# Fitting a nanobody to a STAS domain

How can one loop cover greasy side chains while also satisfying the positive charges beside them? That is the problem posed by the sulfate transporter/antisigma-factor antagonist STAS from Frankiaceae, whose largely helical site mixes hydrophobic residues with arginines. All structures and outcomes here are computed, and none has been tested by experiment.

Target: MQVQAGQLRMSVTQSEREVIIILDGELDTRGRLRFRQQIHELLGRGGTDVVVDVGGLSAIDIAGMAALLRADLLLRGVHSTVRIRGASPAFMALLRSTGLTGRLHVEPGSRRPATGTPRATATSSAR

Starting nanobody: EVQLQASGGGLVQAGGSLRLSCAASGRTSRIYAMAWFRQAPGKEREFVTAIRWRDGSTSYTDSVKGRFTISRDNAKNTVYLEMNSLKPEDTAVYYCATEELIDGFDVANSGFYEYWGQGTQVTVSS

Predicted complex (target, then binder):
Amino acid sequence: MQVQAGQLRMSVTQSEREVIIILDGELDTRGRLRFRQQIHELLGRGGTDVVVDVGGLSAIDIAGMAALLRADLLLRGVHSTVRIRGASPAFMALLRSTGLTGRLHVEPGSRRPATGTPRATATSSAR
Amino acid sequence: EVQLQASGGGLVQAGGSLRLSCAASGRTSRIYAMAWFRQAPGKEREFVTAIRWRDGSTSYTDSVKGRFTISRDNAKNTVYLEMNSLKPEDTAVYYCATEELIDGFDVANSGFYEYWGQGTQVTVSS
Repeated sequence: MQVQAGQLRMSVTQSEREVIIILDGELDTRGRLRFRQQIHELLGRGGTDVVVDVGGLSAIDIAGMAALLRADLLLRGVHSTVRIRGASPAFMALLRSTGLTGRLHVEPGSRRPATGTPRATATSSAR
Repeated sequence: EVQLQASGGGLVQAGGSLRLSCAASGRTSRIYAMAWFRQAPGKEREFVTAIRWRDGSTSYTDSVKGRFTISRDNAKNTVYLEMNSLKPEDTAVYYCATEELIDGFDVANSGFYEYWGQGTQVTVSS
């Protein structure tokens, strides 16, 4: 099945102390379902700290931001932490506009990804 | 996993009333909020009303204030929407939604709701 442009793509790598989920494309209503499935797989394993690299996102909306917060809340329940890496200025603006600043651990030093600036919106479609 | 079942829609004359219900079932752990949204043909889905589970506080979009009432039954994880003085402009598919993990969010923002029902059609004829 060919992946459409902008659709969320994920790769997962294991480092010494953590699982790194690299996100490319759009984290929106459609993308959140794929992301949620990956998080549930990690819940089954338990205890592993998680880095979500958002530097390759071309777009994120409120549903995507909520998916990140849900991942943090769920993984906290199994003694894992979640850190956000690669946040763009647009990502940070969405985080502020949704009132979620401080509710996600965003690593300092975020940079614009080489593939473009993520688009962030304060609204999302249901389902 | 949570399933939402919305029911009670139908065809009604302008000025009439309907009562919708939406029951949450499955692996529900805790409800923070349940809400109703609606979508008319050719329009974007819009917020109608929500109720927060902790304190029972309610929110309504302006066009339904005084005509619609949301209420809940905590024991059944069910919300109800009583719709009175219905207008042709209320014609839409009505969707219920729930959020069980995130608290302190804008209940009118559809992006914060994790689970959604299939919807029930409400048609108000003039």

Numbering is sequential along each chain, with no antibody scheme applied. The binder engages through CDR3, its third recognition loop, where every substitution lies unless noted. Each trial modifies the reference, the best design so far.

## Around the target's Arg70

Q: What do Glu99Ile and Gly111Ala do in the first trial?

A: Predicted affinity is far lower, and no reliable pose emerges. Isoleucine cannot replace Glu99's salt bridge to the target's Arg70, while alanine adds a methyl where Gly111 grazed the target. Either could be responsible.

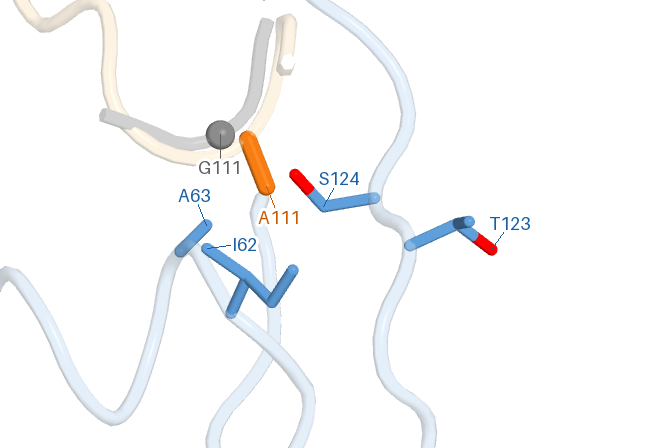
Gly111Ala overlaid on the reference pose near target Ile62 and Ala63, with the old side chain gray, the new orange and target residues blue. Dashes in these pictures mark polar contacts in a single prediction; the description keeps to bonds found in a majority of the models.

Q: How does Leu101Pro fare with Glu114Gln?

A: The pair is predicted to diminish binding greatly, leaving the pose uncertain. Leu101 rested against the target's Arg70 and Leu74, and proline constrains the backbone there. Glutamine keeps Glu114's shape but lacks the charge that paired with the target's Arg32, Arg36 and Arg70.

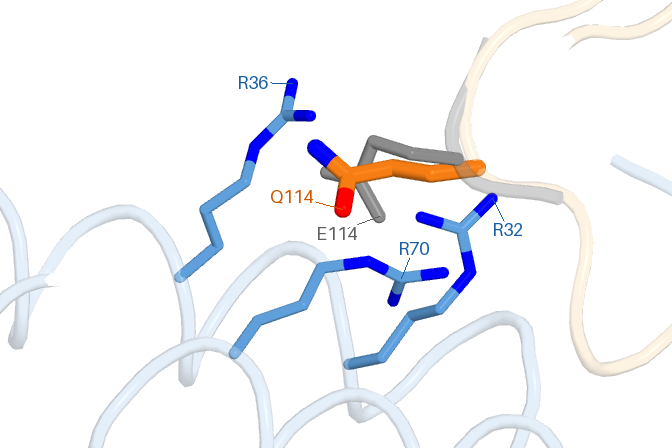
Glu114Gln overlaid on the reference pose beside target Arg32, Arg36 and Arg70.

Q: What about Leu101Gln with Phe112Val?

A: This variant badly underperforms in silico and cannot be placed confidently. Phe112 covered the target's Ile62 and Ala66 and made a backbone hydrogen bond to Arg70. Shrinking it while making position 101 polar probably sacrifices hydrophobic contact.

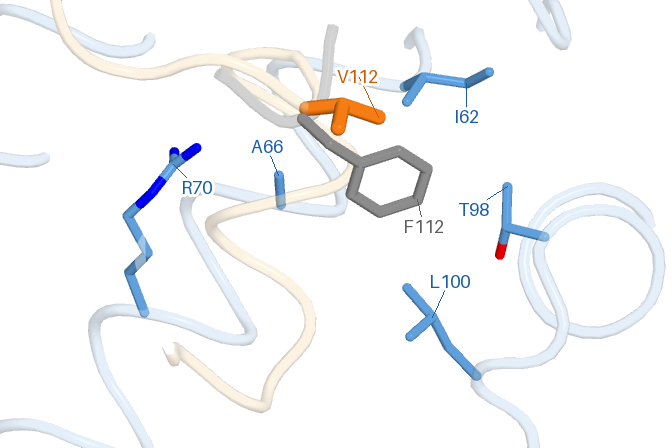
Phe112Val overlaid on the reference pose near target Ile62, Ala66 and Arg70.

Q: What follows from Ile102Phe and Phe112Leu?

A: Binding is much less likely, by the model, with no dependable pose. Ile102 nestled against the target's Ala66, Leu69 and Arg70. Both replacements are still hydrophobic, which suggests that shape matters too.

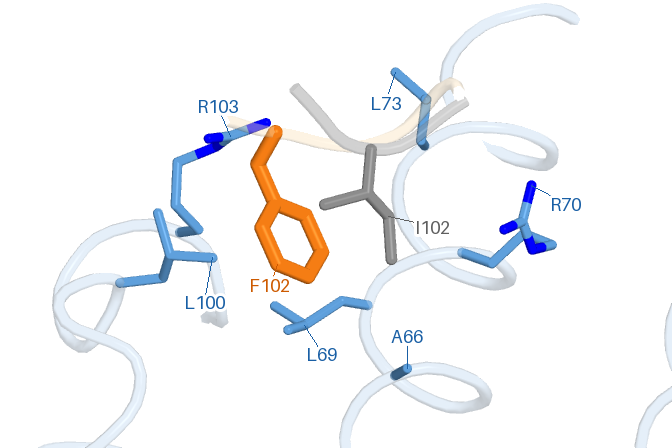
Ile102Phe with target Ala66, Leu69, Arg70 and Leu73.

Q: How do Glu99Arg and Ile102Asp compare with the reference?

A: They are predicted to be strongly deleterious, and the pose is unresolved. Arginine would face the target's Arg70 with like charge, while aspartate would bring a carboxylate onto the nonpolar patch Ile102 covered.

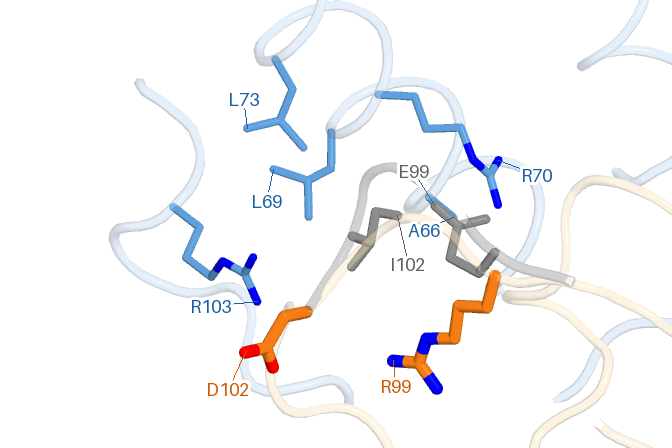
Ile102Asp and Glu99Arg overlaid on the reference pose near target Ala66, Leu69 and Arg70.

## From the target's Ile62 to the arginine cluster

Q: What happens with Leu101Val and Gly111Trp?

A: Predicted affinity is lower, though a pose survives. Val101 keeps leucine's contacts and, along with Ile102, now reaches the target's Leu73. Trp111 lies against the target's Ile62, Ala66, Thr98 and Leu100, but the binder's Asn109 loses Ile62, and Phe112 loses Ile62 and Ala66. The new ring seems to displace its neighbors.

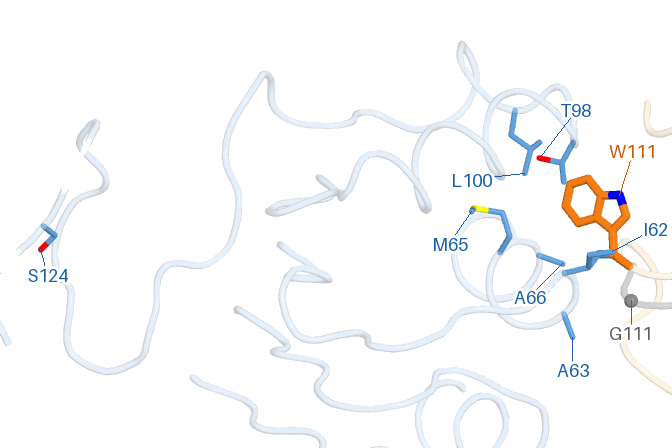
Gly111Trp among target Ile62, Ala66, Thr98 and Leu100.

Q: Where do Asn109Leu and Glu114Ile leave the design?

A: It is far less likely to bind, by the model, and has no trustworthy pose. Leucine could plausibly suit Asn109's partner, the target's Ile62, but isoleucine at 114 forfeits the salt bridges to the arginine cluster.

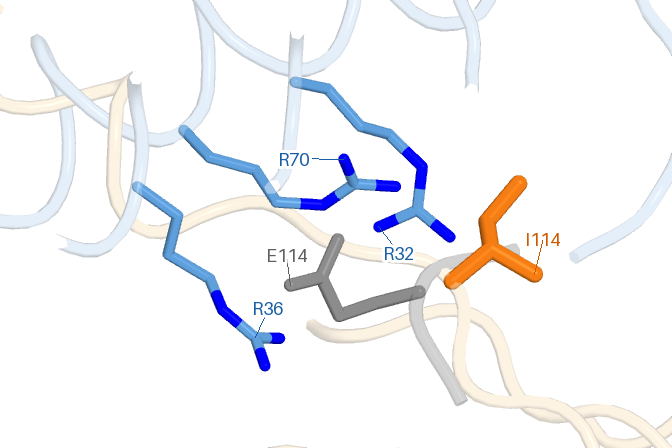
Glu114Ile overlaid on the reference pose beside target Arg32, Arg36 and Arg70.

Q: And Asp103Pro with Glu114Thr?

A: The variant falls far short in silico, without a settled pose. The binder's Asp103 made a backbone hydrogen bond to the target's Arg103, which proline might disturb. Threonine again strips the charge from 114, a likely liability, though never tested alone.

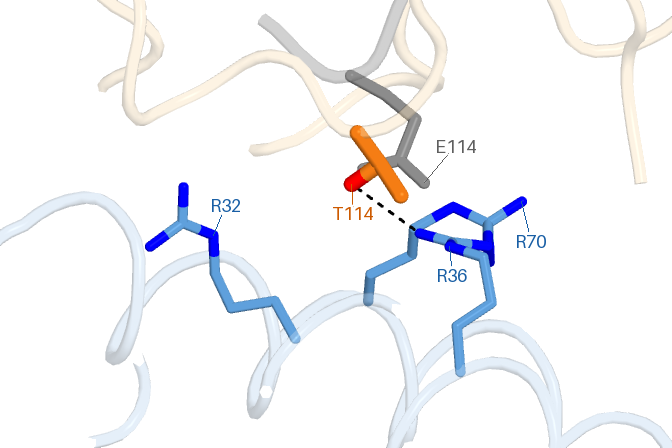
Glu114Thr with target Arg32, Arg36 and Arg70.

## Along the target's hydrophobic patch

Q: What comes of Ile102Thr and Gly111Leu?

A: A large drop in affinity is predicted, and the binder cannot be placed reliably. Threonine offers less nonpolar surface to the target's Ala66 and Leu69, and leucine may disturb the loop where glycine barely met the target.

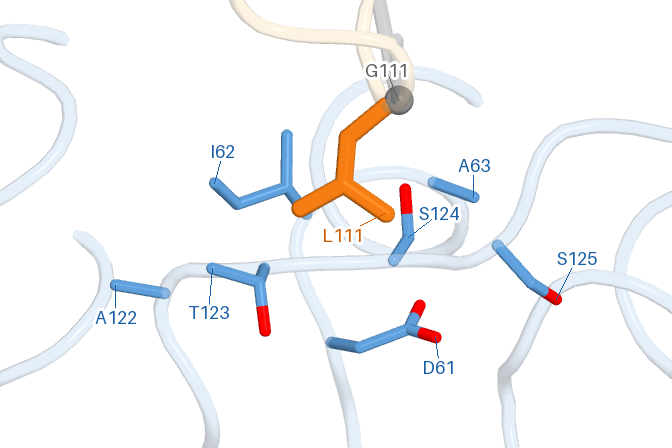
Gly111Leu overlaid on the reference pose near target Asp61, Ile62 and Ala63.

Q: How about Leu101Phe with Ile102Glu?

A: These are predicted to be highly deleterious, yielding no firm pose. Phenylalanine adds bulk beside the target's Leu74. Glutamate, although near the target's Arg70, probably suits Ala66 and Leu69 poorly.

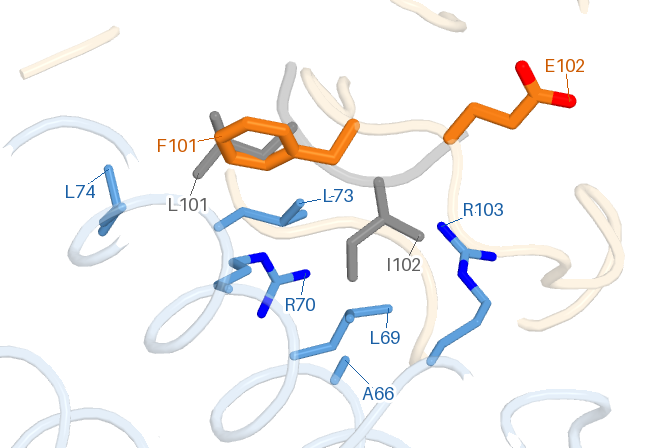
Leu101Phe and Ile102Glu overlaid on the reference pose near target Leu69, Arg70 and Leu74.

Q: What do Leu101Val and Asp103Ser do?

A: They are predicted to boost binding and become the reference. Val101 again adds the target's Leu73 to Arg70 and Leu74. Ser103 preserves the backbone bond to the target's Arg103, which needs no acidic side chain. Broader packing may explain the gain, and valine's presence here points to Trp111 as the earlier pairing's problem.

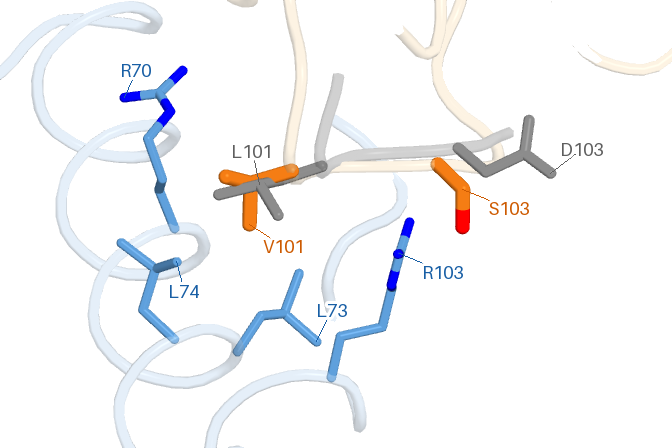
Leu101Val and Asp103Ser with target Arg70, Leu73, Leu74 and Arg103.

Q: What happens on adding Ile102Phe and Gly111Asp?

A: Predicted affinity is much lower, with the pose in doubt. The ring may fit poorly where Ile102 met the target's Ala66 and Leu69, and aspartate introduces charge near its nonpolar Ile62 and Ala63.

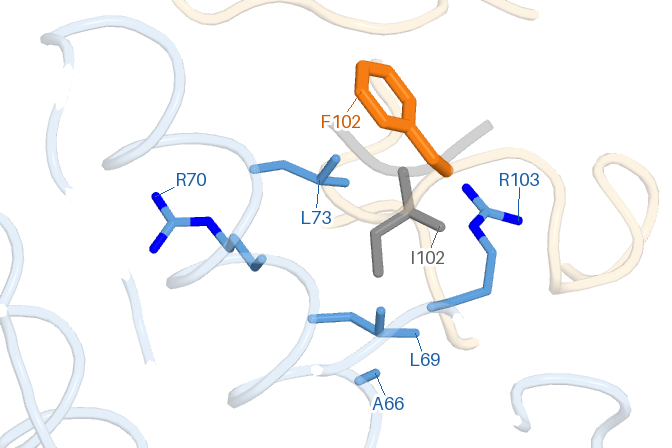
Ile102Phe with target Ala66, Leu69, Arg70 and Leu73.

## Beside the target's Ile62

Q: How do Asn109Met and Gly111Leu fare?

A: They severely underperform in silico, and no convincing pose remains. Methionine seems a reasonable match for Asn109's partner, the target's Ile62. Suspicion falls on 111, where every replacement has accompanied a setback, perhaps because glycine's flexibility shapes the loop.

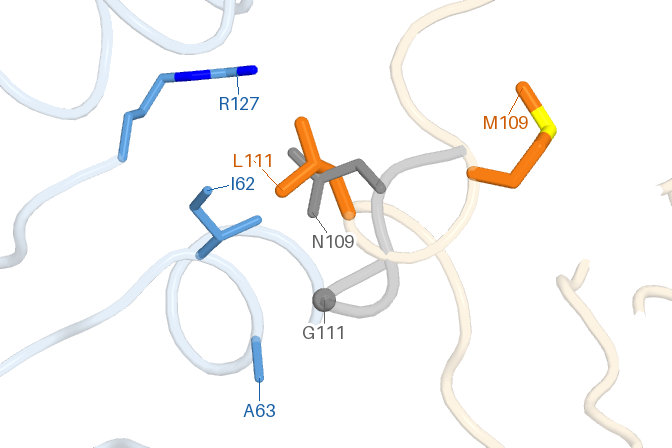
Gly111Leu and Asn109Met overlaid on the reference pose near target Ile62 and Ala63.

Q: What of Ser29Phe, in CDR1, with Phe112Trp?

A: The pair is predicted to be beneficial and is carried forward. Trp112 retains the target's Ile62 and Ala66 and the backbone bond to Arg70, while trading Leu100 for Thr98. The binder's Ser103 loses its bond to the target's Arg103. Position 29 makes no lasting contact before or after, so the larger ring is the likelier contributor, though this is unproven.

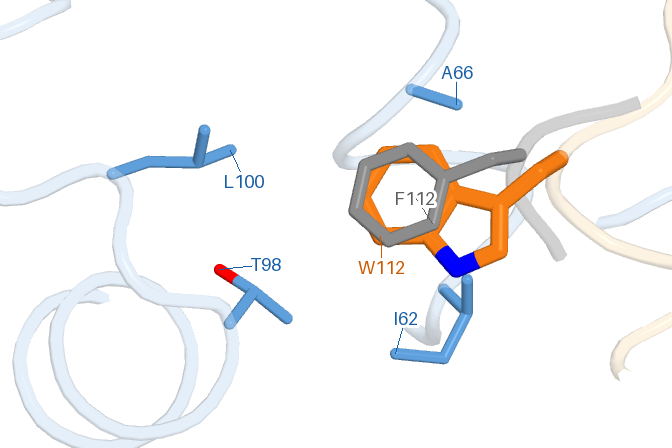
Phe112Trp with target Ile62, Ala66, Thr98 and Leu100.

Q: What is the effect of Glu100Gly and Asn109Ile?

A: Predicted affinity is higher, and both are kept. Asn109 only brushed the target's Ile62 in the reference, whereas Ile109 packs against it, a natural hydrophobic match. The binder's Glu114 loses a backbone hydrogen bond to the target's Arg32. The binder's position 100 has no persistent contact either way, so contacts cannot reveal glycine's share.

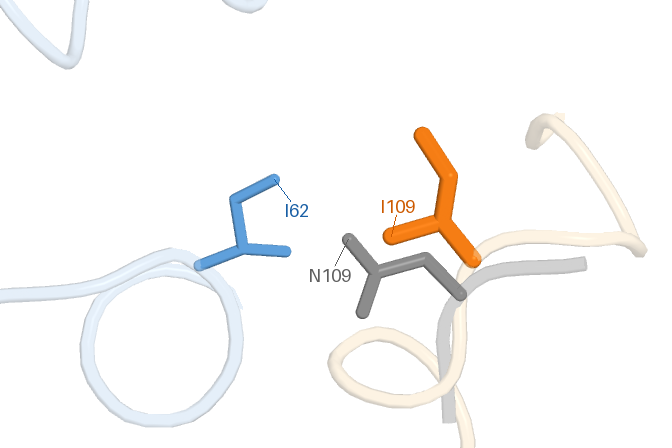
Asn109Ile beside target Ile62.

## The whole interface

The best design carries Ser29Phe, Glu100Gly, Leu101Val, Asp103Ser, Asn109Ile and Phe112Trp. It far outperforms the start in silico, with a confidently modelled interface.

Final nanobody: EVQLQASGGGLVQAGGSLRLSCAASGRTFRIYAMAWFRQAPGKEREFVTAIRWRDGSTSYTDSVKGRFTISRDNAKNTVYLEMNSLKPEDTAVYYCATEGVISGFDVAISGWYEYWGQGTQVTVSS

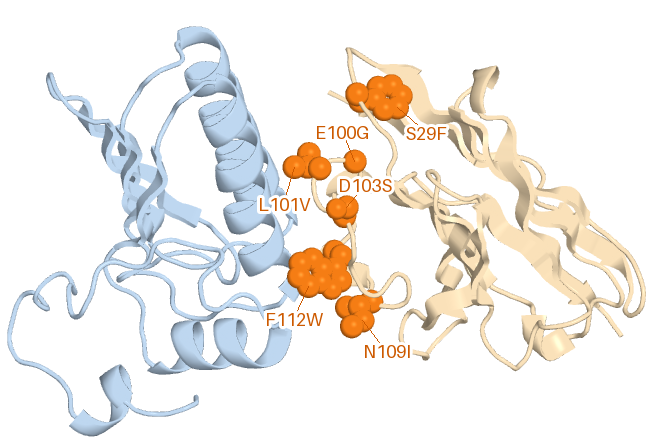
The final complex, with the target pale blue, the binder pale orange and side chains that differ from the start as orange spheres.

Although substitutions were only tested in pairs, the predictions favor a consistent pattern: acids facing the arginines and well-fitted hydrophobic groups alongside. The binder's Glu99 pairs with the target's Arg70, and Glu114 with Arg36 and Arg70. The binder's framework Glu1 and CDR3 Tyr115 also engage Arg36.

For packing, they favor the binder's Val101 against the target's Leu73 and Leu74, Ile102 against Ala66 and Leu69, Ile109 against Ile62, and a large aromatic at 112 over Ile62, Ala66 and Thr98. They argue against removing the acids at 99 or 114, putting polar or aromatic residues at 102, shrinking 112, or replacing Gly111.